Biochemist: The target is a SipW-cognate class signal peptide protein from Geodermatophilus siccatus, possibly just one domain of it. The binder is a 93-residue minibinder.

Target sequence: MNPRRSALALALALPASLLLGPAQPAAAFGGHTVTVTGGIVLNDDEGDFDNPSQSGIDFTRKMGLTHLAPSSSIFVSYCHGDEVRGEFTVTATLQANDDVVWQPHLKLYEGASCDTSDLDGELSGQFRTLPPNFHQEARIFVPNSDEGGDWASVRYDVIHDVA

Starting binder sequence: DEEKQNIRIQIDDIKKAIKKLKELKKKGEITRIDIEEGIIILSFFIEEMKKYIPGPEELRKYFKPSDDPSDLAQQIINILEIMLELLEKKLKQ

This is the structural model for those sequences.
Amino acid sequence: MNPRRSALALALALPASLLLGPAQPAAAFGGHTVTVTGGIVLNDDEGDFDNPSQSGIDFTRKMGLTHLAPSSSIFVSYCHGDEVRGEFTVTATLQANDDVVWQPHLKLYEGASCDTSDLDGELSGQFRTLPPNFHQEARIFVPNSDEGGDWASVRYDVIHDVA
Amino acid sequence: DEEKQNIRIQIDDIKKAIKKLKELKKKGEITRIDIEEGIIILSFFIEEMKKYIPGPEELRKYFKPSDDPSDLAQQIINILEIMLELLEKKLKQ
């Protein structure tokens, strides 16, 4: 038996036009792309002689949605100082009317290492509706304590593009 | 671990797509529009999978022309199932 080599991958570059038939325009249906772009910042206020230290990263994540496969999520995790972890999730679902309904979720963990399962705070935001070719700016914030404890903050934009 | 969680998300999304395609195929309700959407979402999955596994675009080689939407749907299902095997293997590393 001779399994096909990588040369067969070139056949996949052709299939879309063959599968759609000759009467279909090349862009008759586009996917919906939901882009989540922003930054997560974590603060680790240990209350010692050092200033509270904080750091963060920027991120860009994309979800491809169709009415056949209408929902997906993005996930961002950031570890600050080996002890504080933030987990940011956005779920999105394409509706029959082509709106996207999305919801954020932010979790804050702290422990001896960022591998900790010690959940110190979390917040699920409200569901929001995002029409085609619009964007929405948002923030979500999770404190750990009442008085200068650890916290997580995300500022982000959710962008709905239809091809 | 961010990478592992993103792989789990991808696995879940692929499983849902397989389930939907199998339901439509069983009912005899696969349309050309469903095939077009299946190809679009396959392209999305390949692009996301490339972040973690080299060469997933090679999986398109298993896709052959056909006039039968049910056959095309089965081919898409077969490719998605291979993607699941690769992603599940990667998750266990």

Where is the site?

Structural biologist: It covers the target's strands from Arg61 to Ser77, the intervening loop containing Thr66, His67 and Leu68, and a patch around Phe29. The binder meets it with its first two helices. All the structures and binding effects here are computed predictions, not measurements.

Biochemist: Is Gln10Val, in the binder's first helix, a gain-of-affinity substitution?

Structural biologist: No, predicted affinity drops sharply, and the binder has no reliable placement. Gln10 makes no consistent contact with the target, so the contacts don't explain this. The starting design remains the incumbent.

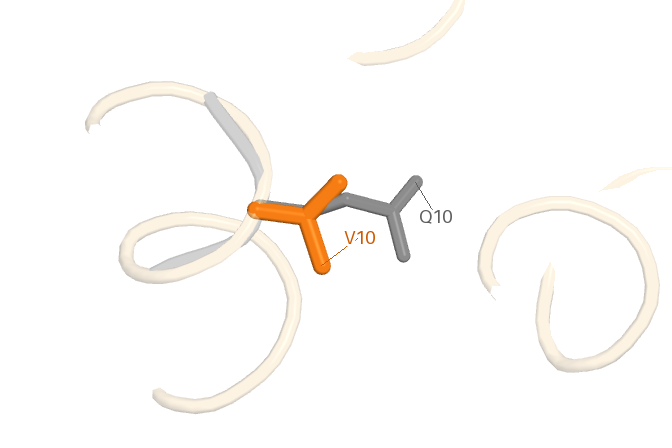
Gln10Val is overlaid on the earlier pose, with the old side chain gray and the new one orange; target residues, blue in these close-ups, are too distant to appear. Each close-up shows one of several predicted models, with close polar atoms joined by dashes; only those that persist from model to model count as bonds in the text.

Biochemist: Would Ala17Leu be considered affinity-maturing?

Structural biologist: Yes, it matures predicted affinity. Ala17, in the first helix, has no steady partner, whereas leucine reaches the target's Leu68. The binder repositions, and its Lys20 loses contact with that residue. Burying one leucine against another plausibly supplies the gain. This becomes the incumbent.

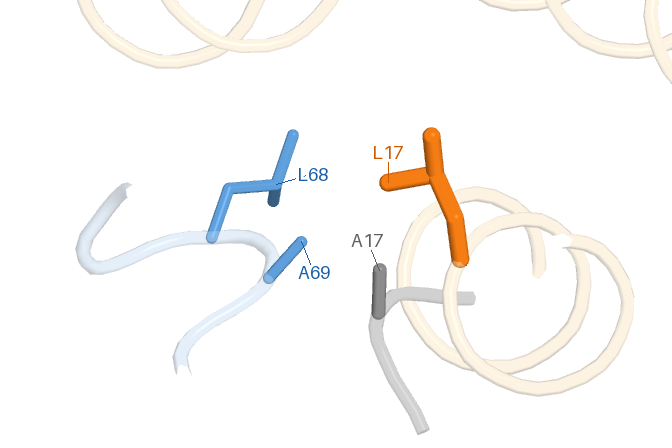
Ala17Leu is shown with target Leu68 and Ala69.

Biochemist: Relative to the incumbent, is Gln5Val + Asp13Asn + Ile39Lys tighter or looser?

Structural biologist: Tighter, by prediction. In the first helix, Val5 rests against target Phe75 as glutamine does, and Asn13 keeps aspartate's hydrogen bond to target Ser72 without the charge. In the second, Lys39 gives up isoleucine's contact with target Leu14. The binder shifts, its Asn6 bonding to the Phe75 backbone and its Arg60 leaving target Leu19. Valine may suit the aromatic ring better, but no mutation can be credited separately. All three carry forward.

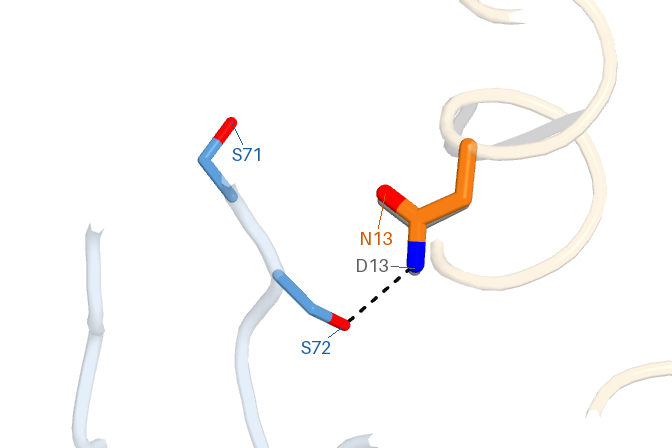
Asp13Asn is shown with target Ser71 and Ser72.

Biochemist: Does Val5Ile + Lys20Arg + Ile40Val gain affinity?

Structural biologist: No, predicted affinity is about unchanged. Ile5 still meets target Phe75, and Arg20 grazes His67 and Leu68 where lysine grazes Leu68. Val40, in the second helix, keeps target Thr66 but trades Gly30 and Gly31 for Phe29. The binder's Asn6 loses its backbone hydrogen bond. These conservative swaps seem tolerated together, and the incumbent stays.

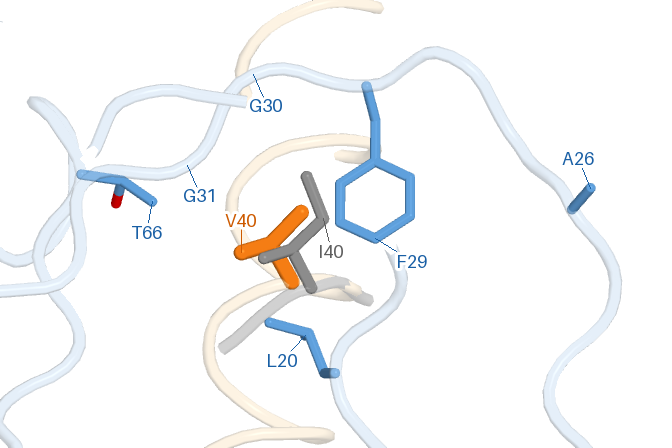
Ile40Val is shown with target residues including Phe29, Gly30, Gly31 and Thr66.

Biochemist: Would Val5Glu + Glu36Ile + Ile40Val count as affinity-maturing?

Structural biologist: No, computed affinity stays roughly flat. Even glutamate at position 5 lies against target Phe75, so that contact doesn't require a hydrophobic residue. Ile36 reaches target Ala11, where Glu36 has no regular partner, while Val40 retains only Thr66 and Asn6 again loses its bond. Gains and losses may cancel. The incumbent is kept.

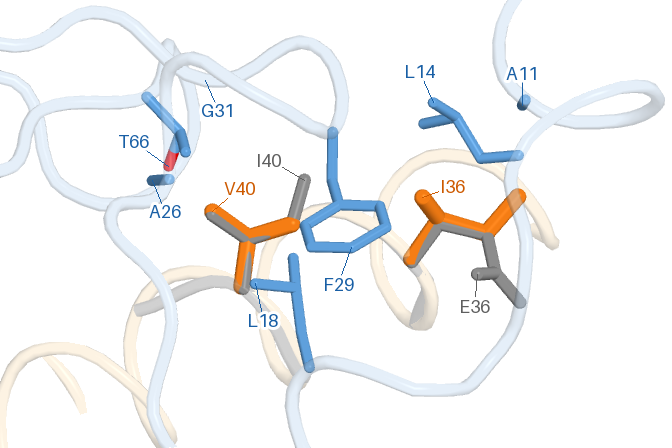
Ile40Val and Glu36Ile are shown near target Ala11, Phe29 and Thr66, with the old binder overlaid on the new pose.

Biochemist: Is Leu24Val + Glu36Phe + Phe44His tighter or looser?

Structural biologist: Much looser in the prediction, so it is dropped. Val24 loses leucine's slight touch on target Leu68, Phe36 finds target Phe29, and the binder moves. Phe44, in the second helix, lies across target Lys62, Met63 and Gly64, whereas histidine keeps only Gly64. Glycine leaves a strand surface open to a flat hydrophobic ring, which smaller, more polar histidine may cover poorly, though the other mutations could also be responsible.

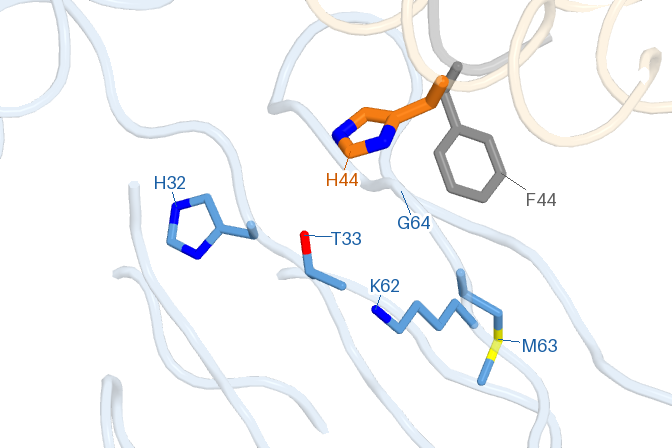
Phe44His is shown with target residues including Lys62, Met63 and Gly64.

Biochemist: Is Lys39Trp a gain-of-affinity substitution?

Structural biologist: No, it reduces predicted affinity. Lys39 has no steady target contact, and tryptophan only skims target Leu14. The binder settles differently, bringing Lys20 against target Leu68 but breaking the bond from Asn6 to Phe75. The large ring apparently buries too little to pay for that rearrangement. Lysine stays.

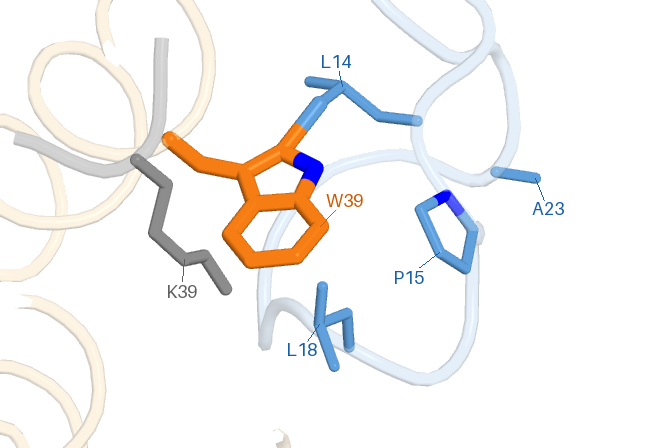
Lys39Trp is shown with target Leu14, Pro15, Leu18 and Ala23.

Biochemist: Would Gly38Ala mature affinity?

Structural biologist: No, modelled affinity is essentially flat. Either residue at this second-helix position just brushes target Leu68. The binder's Lys20 gains contact with that leucine while Leu21 loses it. Alanine generally favors a helix, but brings no evident benefit here, and the incumbent stands.

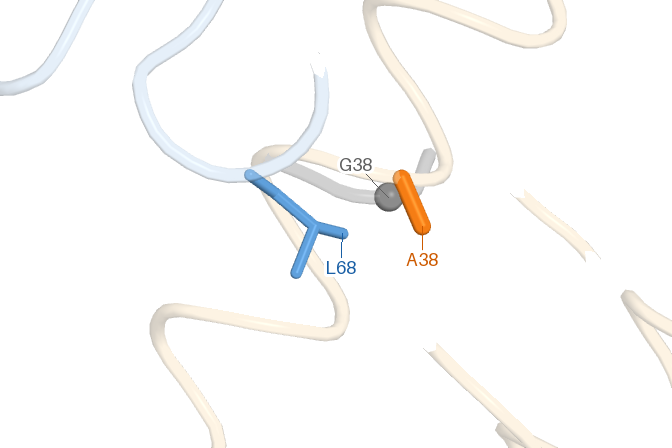
Gly38Ala is shown with target Leu68.

Biochemist: Is Ile41Ser + Phe45Tyr + Glu57Lys tighter or looser than the incumbent?

Structural biologist: Tighter, as modelled. Ile41, in the second helix, sits against target Leu65, Thr66 and Ala69; serine replaces that packing with a hydrogen bond to Thr66. Tyr45 lightly touches target Ala69, where phenylalanine has no steady contact, and loop position 57 engages nothing either way. Target Leu68 gains the binder's Lys20 and loses side-on packing from Glu37. Pairing serine with a polar threonine is an appealing explanation, but it isn't isolated. This is the new incumbent.

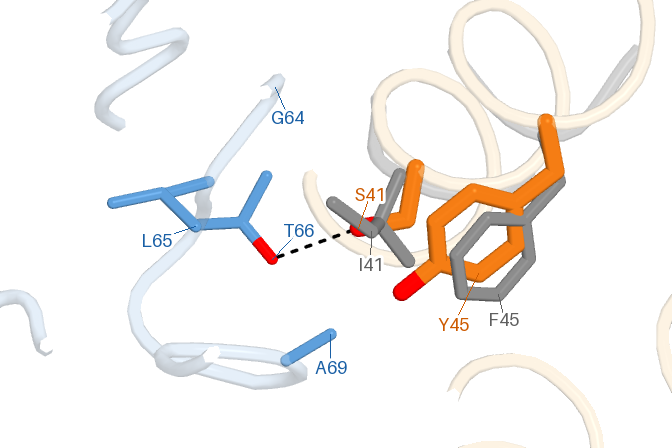
Ile41Ser and Phe45Tyr are shown with target Gly64, Leu65, Thr66 and Ala69.

Biochemist: Does Lys20Ile gain affinity?

Structural biologist: No, predicted affinity falls steeply, with no dependable binding arrangement. Lys20, in the first helix, leans on target Leu68. Its flexible stem can cover that leucine while its charge stays in water, which a short, branched isoleucine perhaps cannot mimic. Lysine is retained.

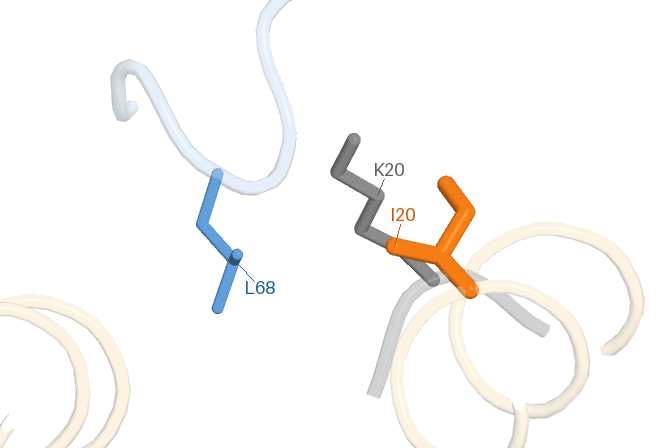
Lys20Ile is overlaid on the earlier pose beside target Leu68.

Biochemist: Would Asn13Leu + Lys20Ile + Ser41Ala be affinity-maturing?

Structural biologist: No, it badly erodes predicted affinity, and the placement is again uncertain. Leucine and alanine cannot make the side-chain hydrogen bonds that Asn13 and Ser41 form with target Ser72 and Thr66. But Lys20Ile alone has a similar effect, so this doesn't establish what those bonds are worth. The incumbent stays.

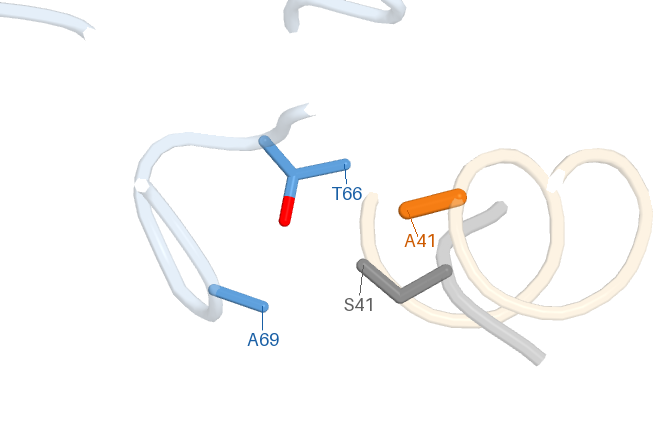
Ser41Ala is overlaid on the earlier pose near target Thr66 and Ala69.

Biochemist: Is Glu2Asp + Ile40Glu + Phe44Val tighter or looser?

Structural biologist: Far looser by prediction, with no trustworthy pose, so it is set aside. In the incumbent, Glu2 forms a salt bridge with target Arg61, Ile40 covers Gly31 and Thr66, and Phe44 covers Gly64. The mutations shorten the acid, put a charge at a packed position and remove the ring. Any of these could contribute.

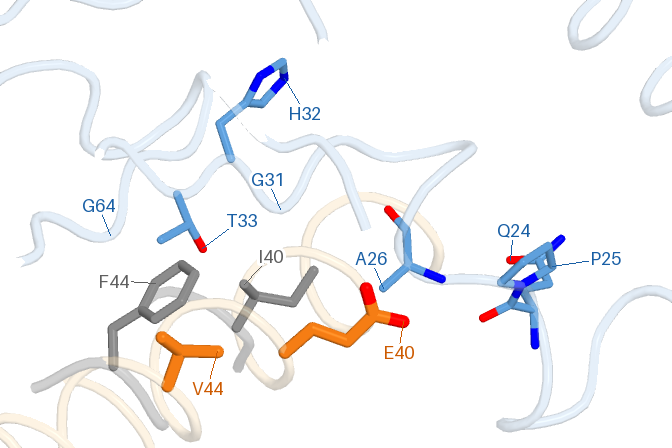
Ile40Glu and Phe44Val are overlaid on the earlier pose near target residues including Gly31, His32, Thr33 and Gly64.

Biochemist: Is there a gain of affinity with Val5Gln + Asp12Glu + Asn13Asp?

Structural biologist: No, computed affinity is greatly reduced, and no convincing complex emerges. This reverts the residues facing target Phe75 and Ser72, and lengthens Asp12, which has no steady partner. Gln5 and Asp13 both make their contacts in the starting design, so those contacts don't explain the size of the loss. The incumbent is unchanged.

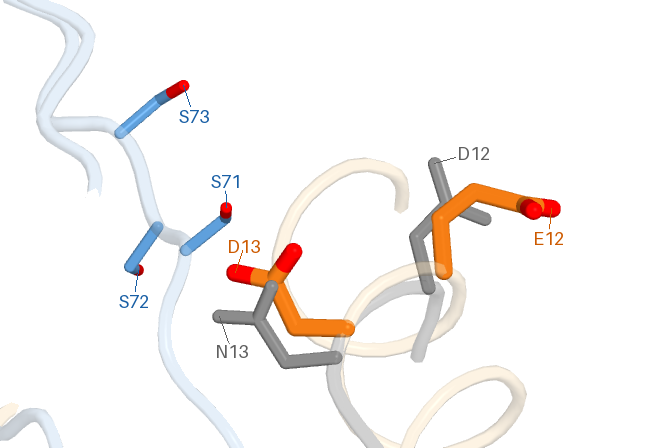
Asn13Asp and Asp12Glu are overlaid on the earlier pose near target Ser71, Ser72 and Ser73.

Biochemist: Would Glu2Asp + Lys20Gln + Arg32Glu mature affinity?

Structural biologist: No, it erodes predicted affinity. Yet Asp2 keeps the salt bridge to target Arg61 and the packing along Phe75, Val76 and Ser77, and adds hydrogen bonding to Ser77. Gln20 still meets target Leu68, and position 32 has no steady contact before or after. The binder moves and becomes more negative, either of which might matter, but the contacts give no clear cause. These mutations aren't kept.

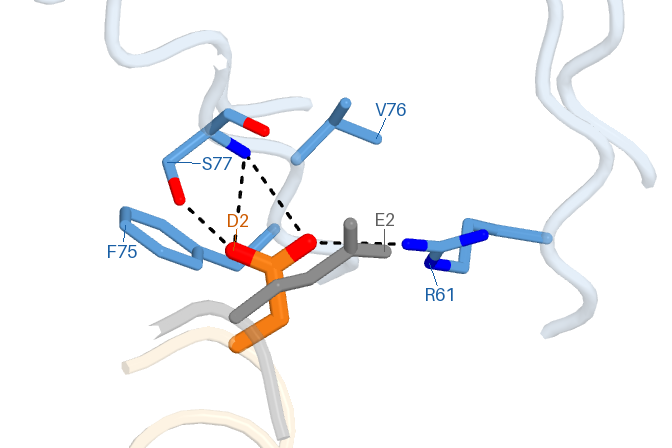
Glu2Asp is shown with target Arg61, Phe75, Val76 and Ser77.

Biochemist: Is Leu17Tyr tighter or looser?

Structural biologist: Much looser, according to the prediction. Tyrosine keeps target Leu68 and adds Ala69, but the binder is displaced. Its Asn13 now nestles against target Ser72 and its Asp34 against Leu68, while Leu21 loses Leu68. With leucine also beating alanine, position 17 seems to suit a medium-sized aliphatic side chain. Leucine stays.

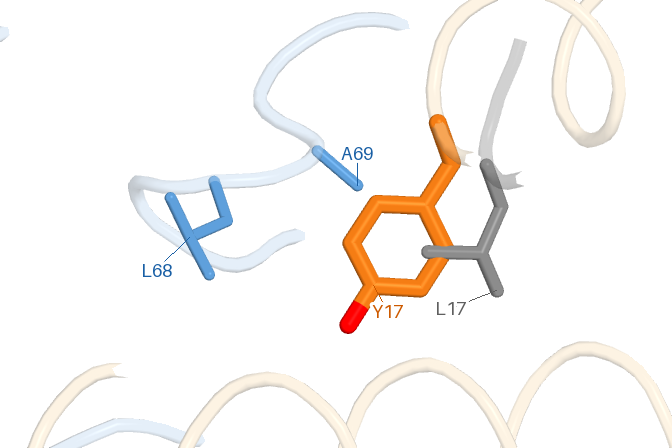
Leu17Tyr is shown with target Leu68 and Ala69.

Biochemist: Which design is best overall?

Structural biologist: The one carrying Gln5Val + Asp13Asn + Ala17Leu + Ile39Lys + Ile41Ser + Phe45Tyr + Glu57Lys. It is predicted to bind far better than the start, with a confidently modelled interface.

Final binder sequence: DEEKVNIRIQIDNIKKLIKKLKELKKKGEITRIDIEEGKISLSFYIEEMKKYIPGPKELRKYFKPSDDPSDLAQQIINILEIMLELLEKKLKQ

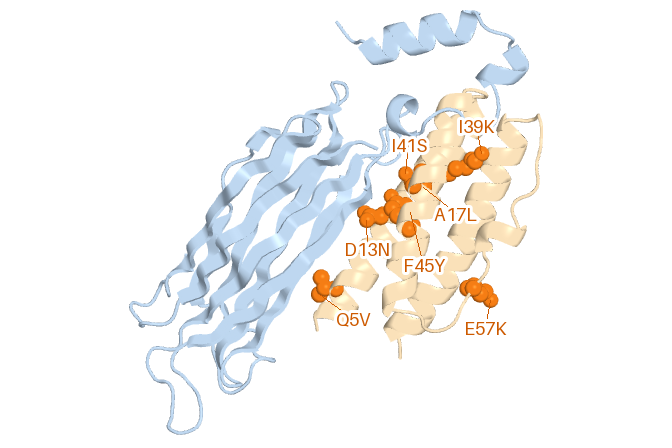
The final complex has the target in pale blue and the binder in pale orange, with side chains that differ from the start as orange spheres.

Biochemist: What does this target want from a binder?

Structural biologist: The predictions favor surrounding target Leu68 with Leu17, Leu21 and the long stem of Lys20. Leu17 has the clearest support, since it improves predicted affinity by itself. Along the rest of the first helix, they favor an acid at position 2 for target Arg61, Val5 against Phe75, Ile9 against Ser73, and a hydrogen-bonding Asn13 for Ser72. Position 5 appears fairly tolerant.

On the second helix, they favor Ile33 against target Phe29, Glu37 bonding to the His67 and Leu68 backbone, an aliphatic residue at 40 and a small hydroxyl at 41 beside Thr66, and Phe44 over Gly64. These preferences are less certain, coming from combined mutations or contacts alone.

The predictions argue against valine at 10, tyrosine at 17, isoleucine at 20 and tryptophan at 39. Extra bulk or extra contacts can come with weaker predicted binding, particularly when the binder has to move to accommodate them.